Target, a TetR-type helix-turn-helix domain protein from Lactobacillaceae: MRYGTQENIRVKKQIVNGLFSLLKKKAFTDISVSDLIKESGVSRSSYYRNFYNKEEIIDFYFDNIRDSEEITTISSNDLVSFLDQPHLITEAFTSLYQEKDNLILLLENRLGDYIYGLFNERVMNIAGDMPAQSIDRYKLYFYSGAAYSFLVNWLKDGCIESPEQMGKQFIMYLKNGIQ

Starting design, a 73-residue minibinder: SLTFLEKFFILSLLILEGAMEEFEKFYKKFLEEEGGSFEDFLDYFWDKYKRWKRRARRRGEGFPSFKDFFADL

Structure prediction before any mutation:
Amino acid sequence: MRYGTQENIRVKKQIVNGLFSLLKKKAFTDISVSDLIKESGVSRSSYYRNFYNKEEIIDFYFDNIRDSEEITTISSNDLVSFLDQPHLITEAFTSLYQEKDNLILLLENRLGDYIYGLFNERVMNIAGDMPAQSIDRYKLYFYSGAAYSFLVNWLKDGCIESPEQMGKQFIMYLKNGIQ
Amino acid sequence: SLTFLEKFFILSLLILEGAMEEFEKFYKKFLEEEGGSFEDFLDYFWDKYKRWKRRARRRGEGFPSFKDFFADL
Repeated sequence: MRYGTQENIRVKKQIVNGLFSLLKKKAFTDISVSDLIKESGVSRSSYYRNFYNKEEIIDFYFDNIRDSEEITTISSNDLVSFLDQPHLITEAFTSLYQEKDNLILLLENRLGDYIYGLFNERVMNIAGDMPAQSIDRYKLYFYSGAAYSFLVNWLKDGCIESPEQMGKQFIMYLKNGIQ
Repeated sequence: SLTFLEKFFILSLLILEGAMEEFEKFYKKFLEEEGGSFEDFLDYFWDKYKRWKRRARRRGEGFPSFKDFFADL
């Protein structure tokens, strides 16, 4: 019997919420499946239908960070200003800002290396079937590492700069390099 | 559809490659011919780019940049 993708997404979101609730109380390494089931209010069978291990919950969380409302309502006129005002990149920082408490919890739980691996995996998906042994793959790793460091240190310092400031600075480095 | 990180990296790489002008022109053409939201456009763009990339790889070409994609349109 086939069940709906919408039901799976709802269950996954319940489990994500349970994970972050537990991270306020105990280390990620100490969180069991039984803990997640209890906190999330899902059955054990529903849990294993959706995730093989608890690290996959982090993958789903990152893949499903909501776009800001500005991105979803951008008109053609707003895009005309795109080169002068980096609205699209700035809105990505706004989305991360809205998630800052959860993102900081992950970093405090020593999940920085896992998140960096996720960044590398997602950027390499853009490259697709890059030739084996091509040194060109290192430009993507170079970018991914710089982007990771830029984002993570902003979060660790408590997001002192606004998303707009961060987006403008990020684009300046992309366009002009580090001066 | 594209994930948050994929959207972020696509936009960042377009800027890094200096391809934002071509991207904007492609979006304007999408609005004229297809219509839809910006998210609809991103899905349209990504599908077109992936199909083009597979063809480019079969020809033994190097790393397929966004700039090369726009030049082939």

The site is a mostly helical, largely nonpolar surface that includes the target's Phe62, Leu88, Ile89, Phe119, Ile126, Leu140, Tyr143 and Leu174. The binder lays its first helix along it, with further contacts from its second and third helices and a loop. All structures and binding effects described here are inferred by computation, not observed in experiments.

## Alanine at 13

What does Leu13→Ala do? Leu13, in the binder's first helix, rests against the target's Leu140.

Predicted binding is weaker, so the start remains the working design. Alanine makes no lasting contact, and the binder's Phe63 loses the target's Ala127. A methyl group is probably too short to reach this nonpolar patch.

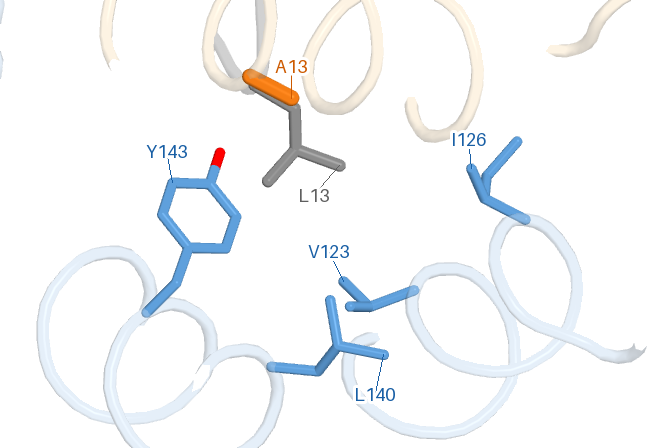
Leu13→Ala beside the target's Leu140 and Tyr143, with the old side chain gray, the new one orange and target residues blue. Here and below, any dashes link polar atoms that lie close in one sampled model; some don't hold up in repeat predictions, and the text doesn't count them.

## Positions 24 and 66

How do Glu24→Gln and Phe66→Tyr fare together? Glu24, in the second helix, grazes the target's Val80 and Leu83, while Phe66, in the fourth, grazes Ile126.

Computed binding holds steady, and neither edit is kept. Gln24 lies against Leu83 and hydrogen-bonds to its backbone, but Tyr66 still only brushes Ile126. Both positions may be too peripheral to matter much.

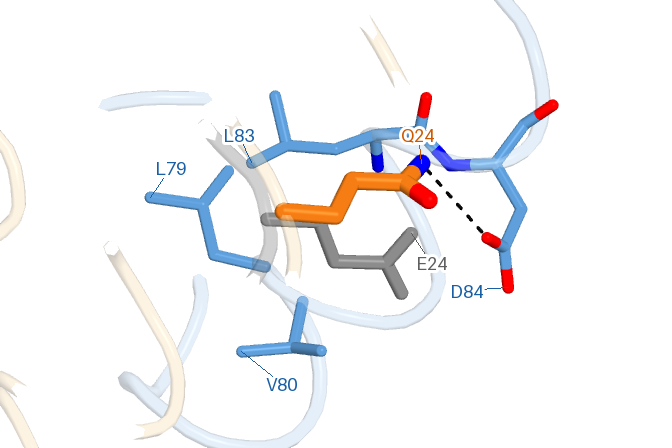
Glu24→Gln near the target's Val80, Leu83 and Asp84.

## Positions 4 and 31

What follows from Phe4→Tyr with Leu31→Asn? Phe4, in the first helix, meets the target's Ile65, Ala92, Ser95 and Leu96. Leu31, in the second, touches Ser76.

Predicted binding is about the same, so the working design stands. Tyr4 keeps Ala92, shifts toward Arg66, Ile71 and Leu88, and hydrogen-bonds to the backbone of Leu88 and Ala92. Asn31 has no regular partner. Gains and losses may cancel.

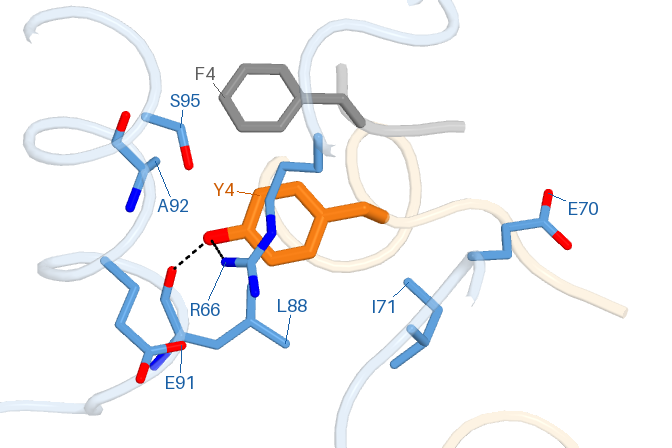
Phe4→Tyr among the target's Arg66, Ile71, Leu88 and Ala92.

## Isoleucine at 9

How does Phe9→Ile affect the middle of the first helix? The ring sits against the target's Phe119, Arg122, Val123 and Tyr143.

Computed binding goes up, and this variant becomes the working design. Ile9 keeps the first three partners and trades Tyr143 for Ile126, while the binder's Phe8 gains Phe119. A compact, branched side chain may let the helix settle more snugly.

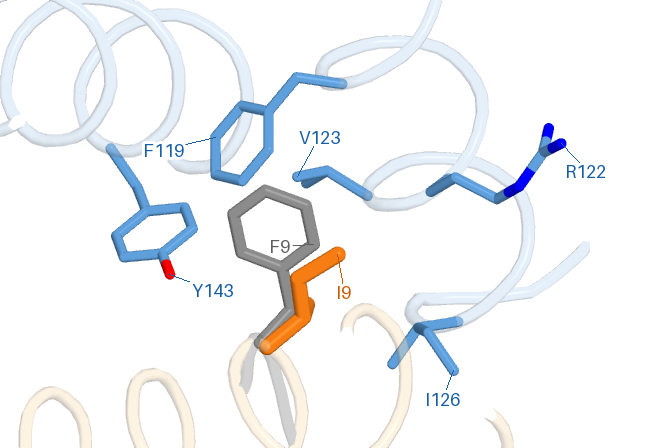
Phe9→Ile with the target's Phe119, Arg122, Val123, Ile126 and Tyr143.

## Positions 21 and 38

What comes of Glu21→Ser and Phe38→Leu? Glu21, in the second helix, has no consistent target contact. Phe38, in the third, leans on the target's Leu79 and Leu88.

The variant is predicted to bind about as well and is set aside. Ser21 also lacks a partner, and Leu38 keeps only Leu79, suggesting that the ring's reach to Leu88 is dispensable.

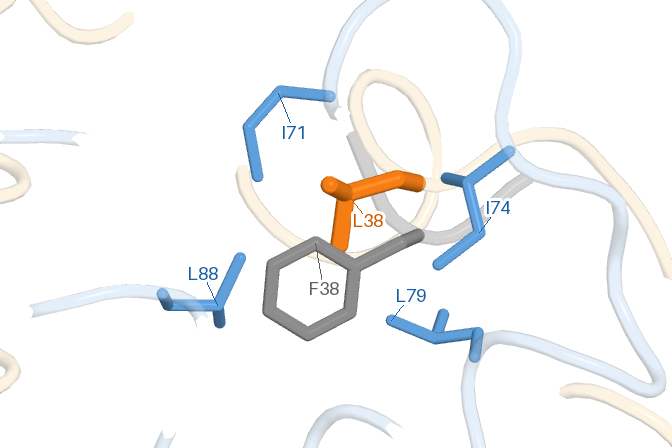
Phe38→Leu near the target's Leu79 and Leu88.

## Tryptophan at 63

What happens with Phe63→Trp? This binder loop residue covers the target's Ala127, Met130, Lys139 and Leu140.

There is no real change in predicted binding, and Phe63 stays. Tryptophan retains all those partners except Ala127, so the larger ring seems to fit without adding useful packing.

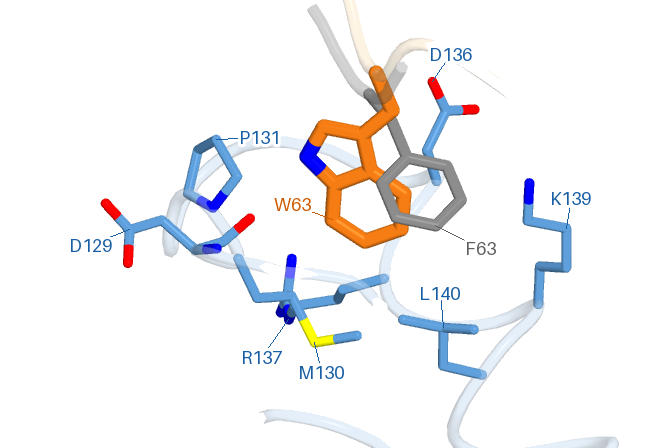
Phe63→Trp beside the target's Met130, Lys139 and Leu140.

## Positions 13 and 27

How does Leu13→Ala behave alongside Tyr27→Leu? In the working design, Leu13 touches the target's Tyr143, and Tyr27, in the second helix, touches Leu79.

Computed binding stays level, and the pair is not adopted. Ala13 again loses contact, while Leu27 spreads over Leu79, Val80 and Leu83. That extra packing may offset the loss, or Ile9 may have made Leu13 less important.

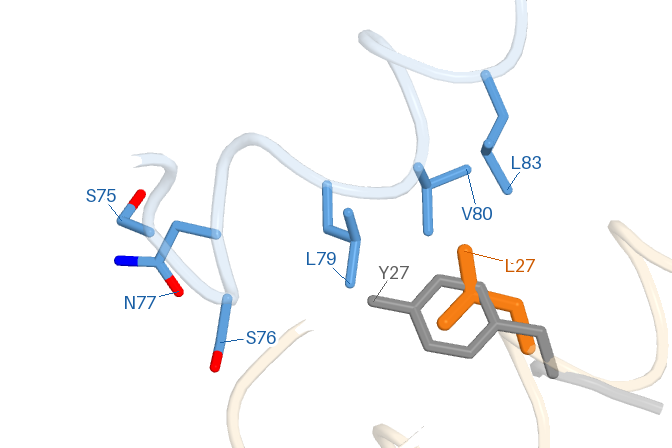
Tyr27→Leu with the target's Leu79, Val80 and Leu83.

## Positions 20 and 24

What do Met20→Phe and Glu24→Ile do to the second helix? Met20 skims the target's Leu83, and Glu24 rests on it.

Predicted binding hardly moves, so both are dropped. Phe20 reaches Gln85 and Leu88, and Ile24 stays on Leu83. More nonpolar surface at this edge apparently adds little.

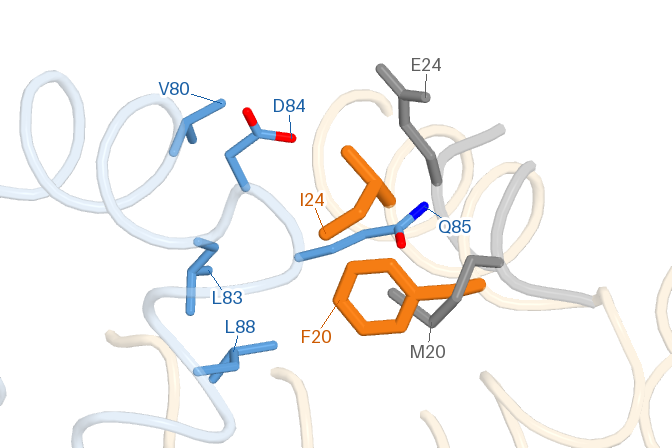
Met20→Phe and Glu24→Ile near the target's Leu83, Gln85 and Leu88.

## Positions 6 and 24

What is the effect of Glu6→Lys with Glu24→Gln? Glu6, in the first helix, lies against the target's Ile126, and Glu24 against Leu83.

The working design stays, as computed binding is similar. Each new side chain keeps the same partner. These contacts probably depend on the carbon stems more than on the charges at their tips.

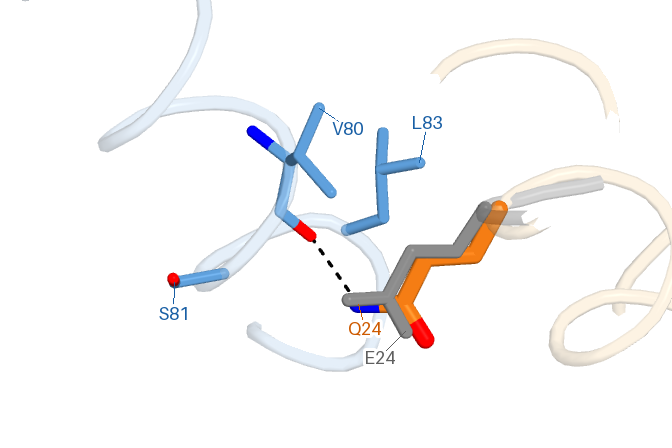
Glu24→Gln beside the target's Val80, Ser81 and Leu83.

## Methionine at 5

Does Leu5→Met alter binding? In the working design, this first-helix leucine touches just the target's Phe62.

Predicted binding is essentially unchanged, and the edit is left behind. The flexible methionine adds Leu118, Phe119 and Arg122, but a longer list of neighbours need not mean a better fit.

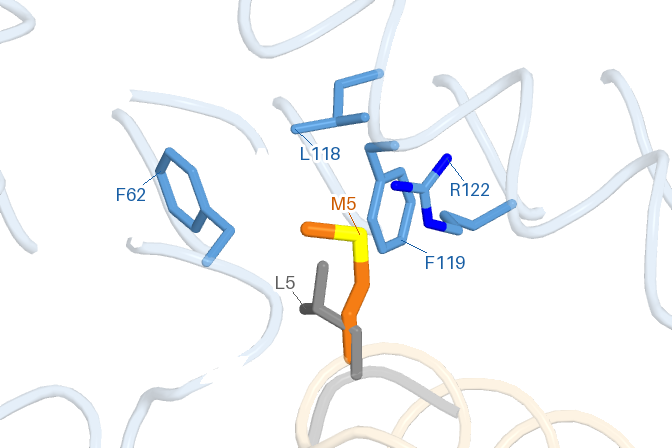
Leu5→Met with the target's Phe62, Leu118, Phe119 and Arg122.

## Valine at 15

What does Ile15→Val change? Further along the first helix, Ile15 nestles against the target's Ile89, Ile171, Leu174 and Lys175.

This variant is predicted to bind much as before, and Ile15 remains. Valine, one carbon smaller, holds only Leu174 and Lys175, which may be enough to anchor this spot.

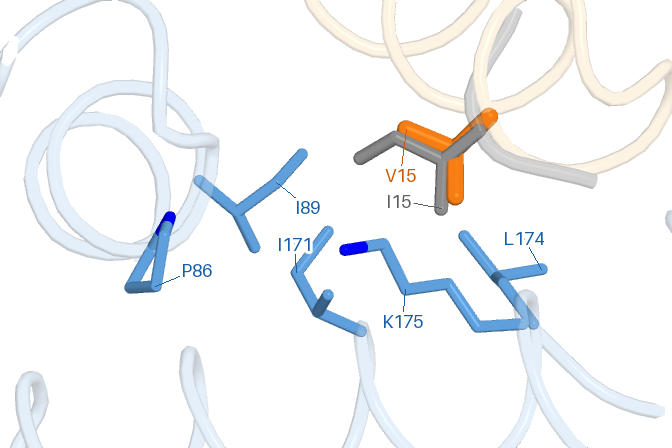
Ile15→Val near the target's Ile89, Ile171, Leu174 and Lys175.

## Positions 5 and 13

How do Leu5→Ala and Leu13→Phe work together? Leu5 contacts the target's Phe62, and Leu13 contacts Tyr143.

Predicted binding is stronger, and both edits enter the working design. Ala5 still touches Phe62, while Phe13 spans Val123, Ala127, Leu140 and Tyr143. The ring plausibly fills this nonpolar patch more fully, though the gain cannot be assigned to either edit alone.

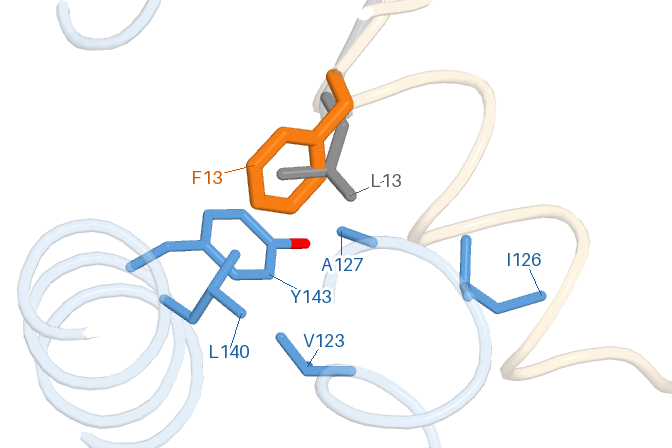
Leu13→Phe among the target's Val123, Ala127, Leu140 and Tyr143.

## Isoleucine at 24

What does Glu24→Ile do by itself? Glu24 now rests on the target's Leu83 and hydrogen-bonds to the backbone of Asp84, close to that residue's own negative charge.

Computed binding is about where it was, so Glu24 is retained. Isoleucine keeps only Leu83. Relief from charge repulsion may balance the lost hydrogen bond, or both may be minor.

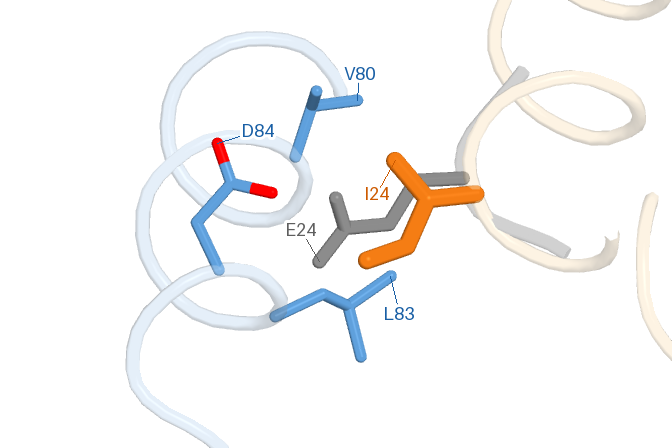
Glu24→Ile beside the target's Val80, Leu83 and Asp84.

## Tryptophan at 6

Where does Glu6→Trp lead? The glutamate's only target partner is Ile126.

Computed binding goes down, and the edit is discarded. Trp6 touches Arg122, Asn125 and Ile126, but the binder's Ile10 loses Ile126 and its Phe13 loses Ala127. Unlike slender glutamate or lysine, the bulky ring may push neighbouring residues away from the target.

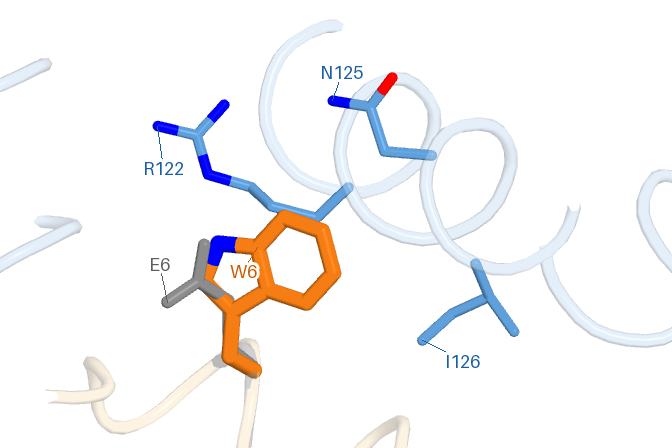
Glu6→Trp with the target's Arg122, Asn125 and Ile126.

## Positions 12 and 62

What results from Ser12→Lys and Gly62→Pro? Ser12, in the first helix, sits against the target's Tyr143 and hydrogen-bonds to it. The binder's Gly62, in a loop, has no stable target contact.

The variant is predicted to bind far worse and is not kept. No reliable bound arrangement emerges, so its contacts are unknown. Lysine may force a long, charged side chain into a tight, mostly nonpolar space, and proline may distort the loop carrying the binder's Phe63. Either or both could be responsible.

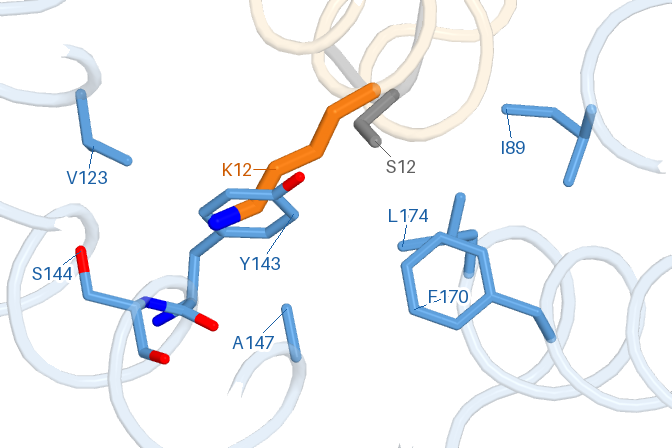
Ser12→Lys, with the variant overlaid on the working design's pose, near the target's Tyr143, Ala147 and Phe170.

## Positions 4 and 11

How does the first helix respond to Phe4→Trp and Leu11→Glu? Phe4 contacts the target's Ile65, Ala92, Ser95 and Leu96, and Leu11 touches Leu88.

The pair is predicted to bind better and joins the working design. Trp4 lies against Phe62, Ile65, Ala92 and Leu96 and hydrogen-bonds to the backbone of Phe62. Glu11 nestles against His87, Leu88 and Ile89, hydrogen-bonding to the histidine and to the backbone of the other two. Both seem to combine packing with well-placed polar groups, but their shares cannot be separated.

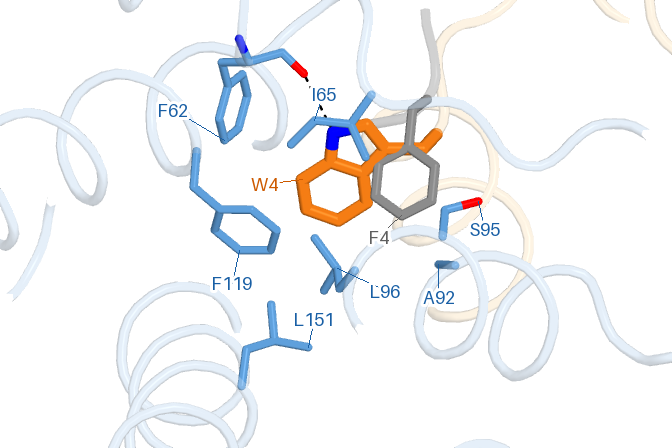
Phe4→Trp among the target's Phe62, Ile65, Ala92 and Leu96.

## Positions 37 and 57

What about Ser37→Thr with Arg57→Asn? Ser37, in a loop, brushes the target's Asn77. Arg57, in the third helix, forms a salt bridge with Asp129.

Predicted binding shows little difference, and neither edit is carried forward. Thr37 grazes Ser75 and Asn77, and Asn57 barely reaches Asp129. The lost salt bridge may be worth little at the rim, where water competes for charges.

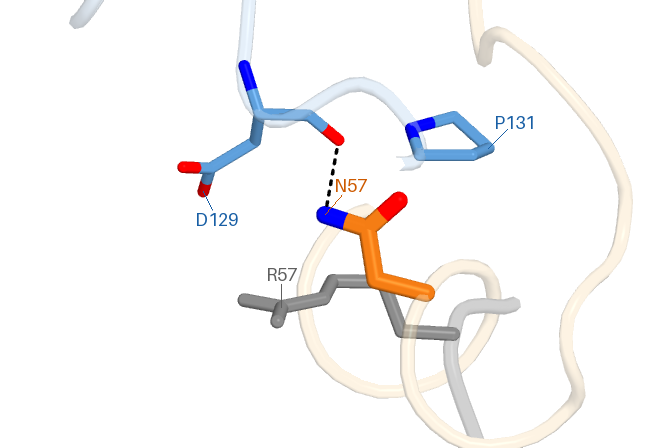
Arg57→Asn near the target's Asp129 and Pro131.

## The resulting design

The best design overall carries Phe4→Trp, Leu5→Ala, Phe9→Ile, Leu11→Glu and Leu13→Phe, all in the first helix. Its predicted binding is far stronger than that of the start, and its interface is modelled with confidence.

Final sequence: SLTWAEKFIIESFLILEGAMEEFEKFYKKFLEEEGGSFEDFLDYFWDKYKRWKRRARRRGEGFPSFKDFFADL

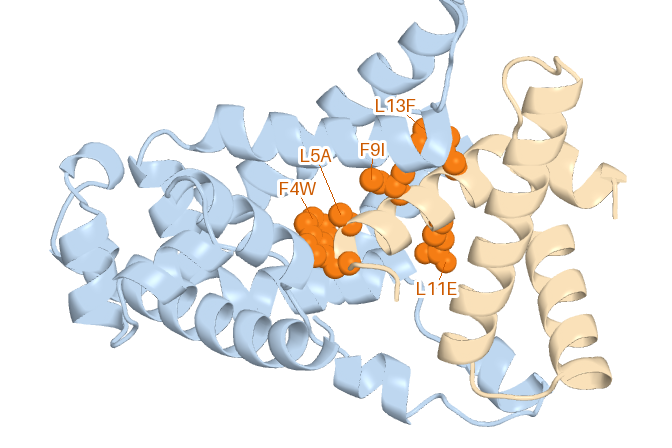
The whole final complex, with the target pale blue, the binder pale orange and side chains that differ from the start as orange spheres.

## What this target wants

The predictions favor a closely fitted first helix. Binder position 9 suits isoleucine over phenylalanine against the target's Phe119, Val123 and Ile126. Phe8, never edited, occupies a nonpolar pocket that includes the target's Ile89, Leu151 and Phe170. Two pairs of edits are favored: aromatic Phe13 by the target's Leu140 and Tyr143 together with small Ala5, and Trp4 by the target's Phe62 together with Glu11 hydrogen-bonding at His87 to Ile89.

Binder position 15 accepts either isoleucine or valine, and position 63 either phenylalanine or tryptophan. The edits tried in the second and third helices bring no clear predicted gain.

The predictions argue against tryptophan at binder position 6, against alanine at 13 as a lone edit, and most strongly against lysine at 12 combined with proline at 62. Keeping the binder's small Ser12 beside the target's Tyr143, and its flexible Gly62, is the cautious choice.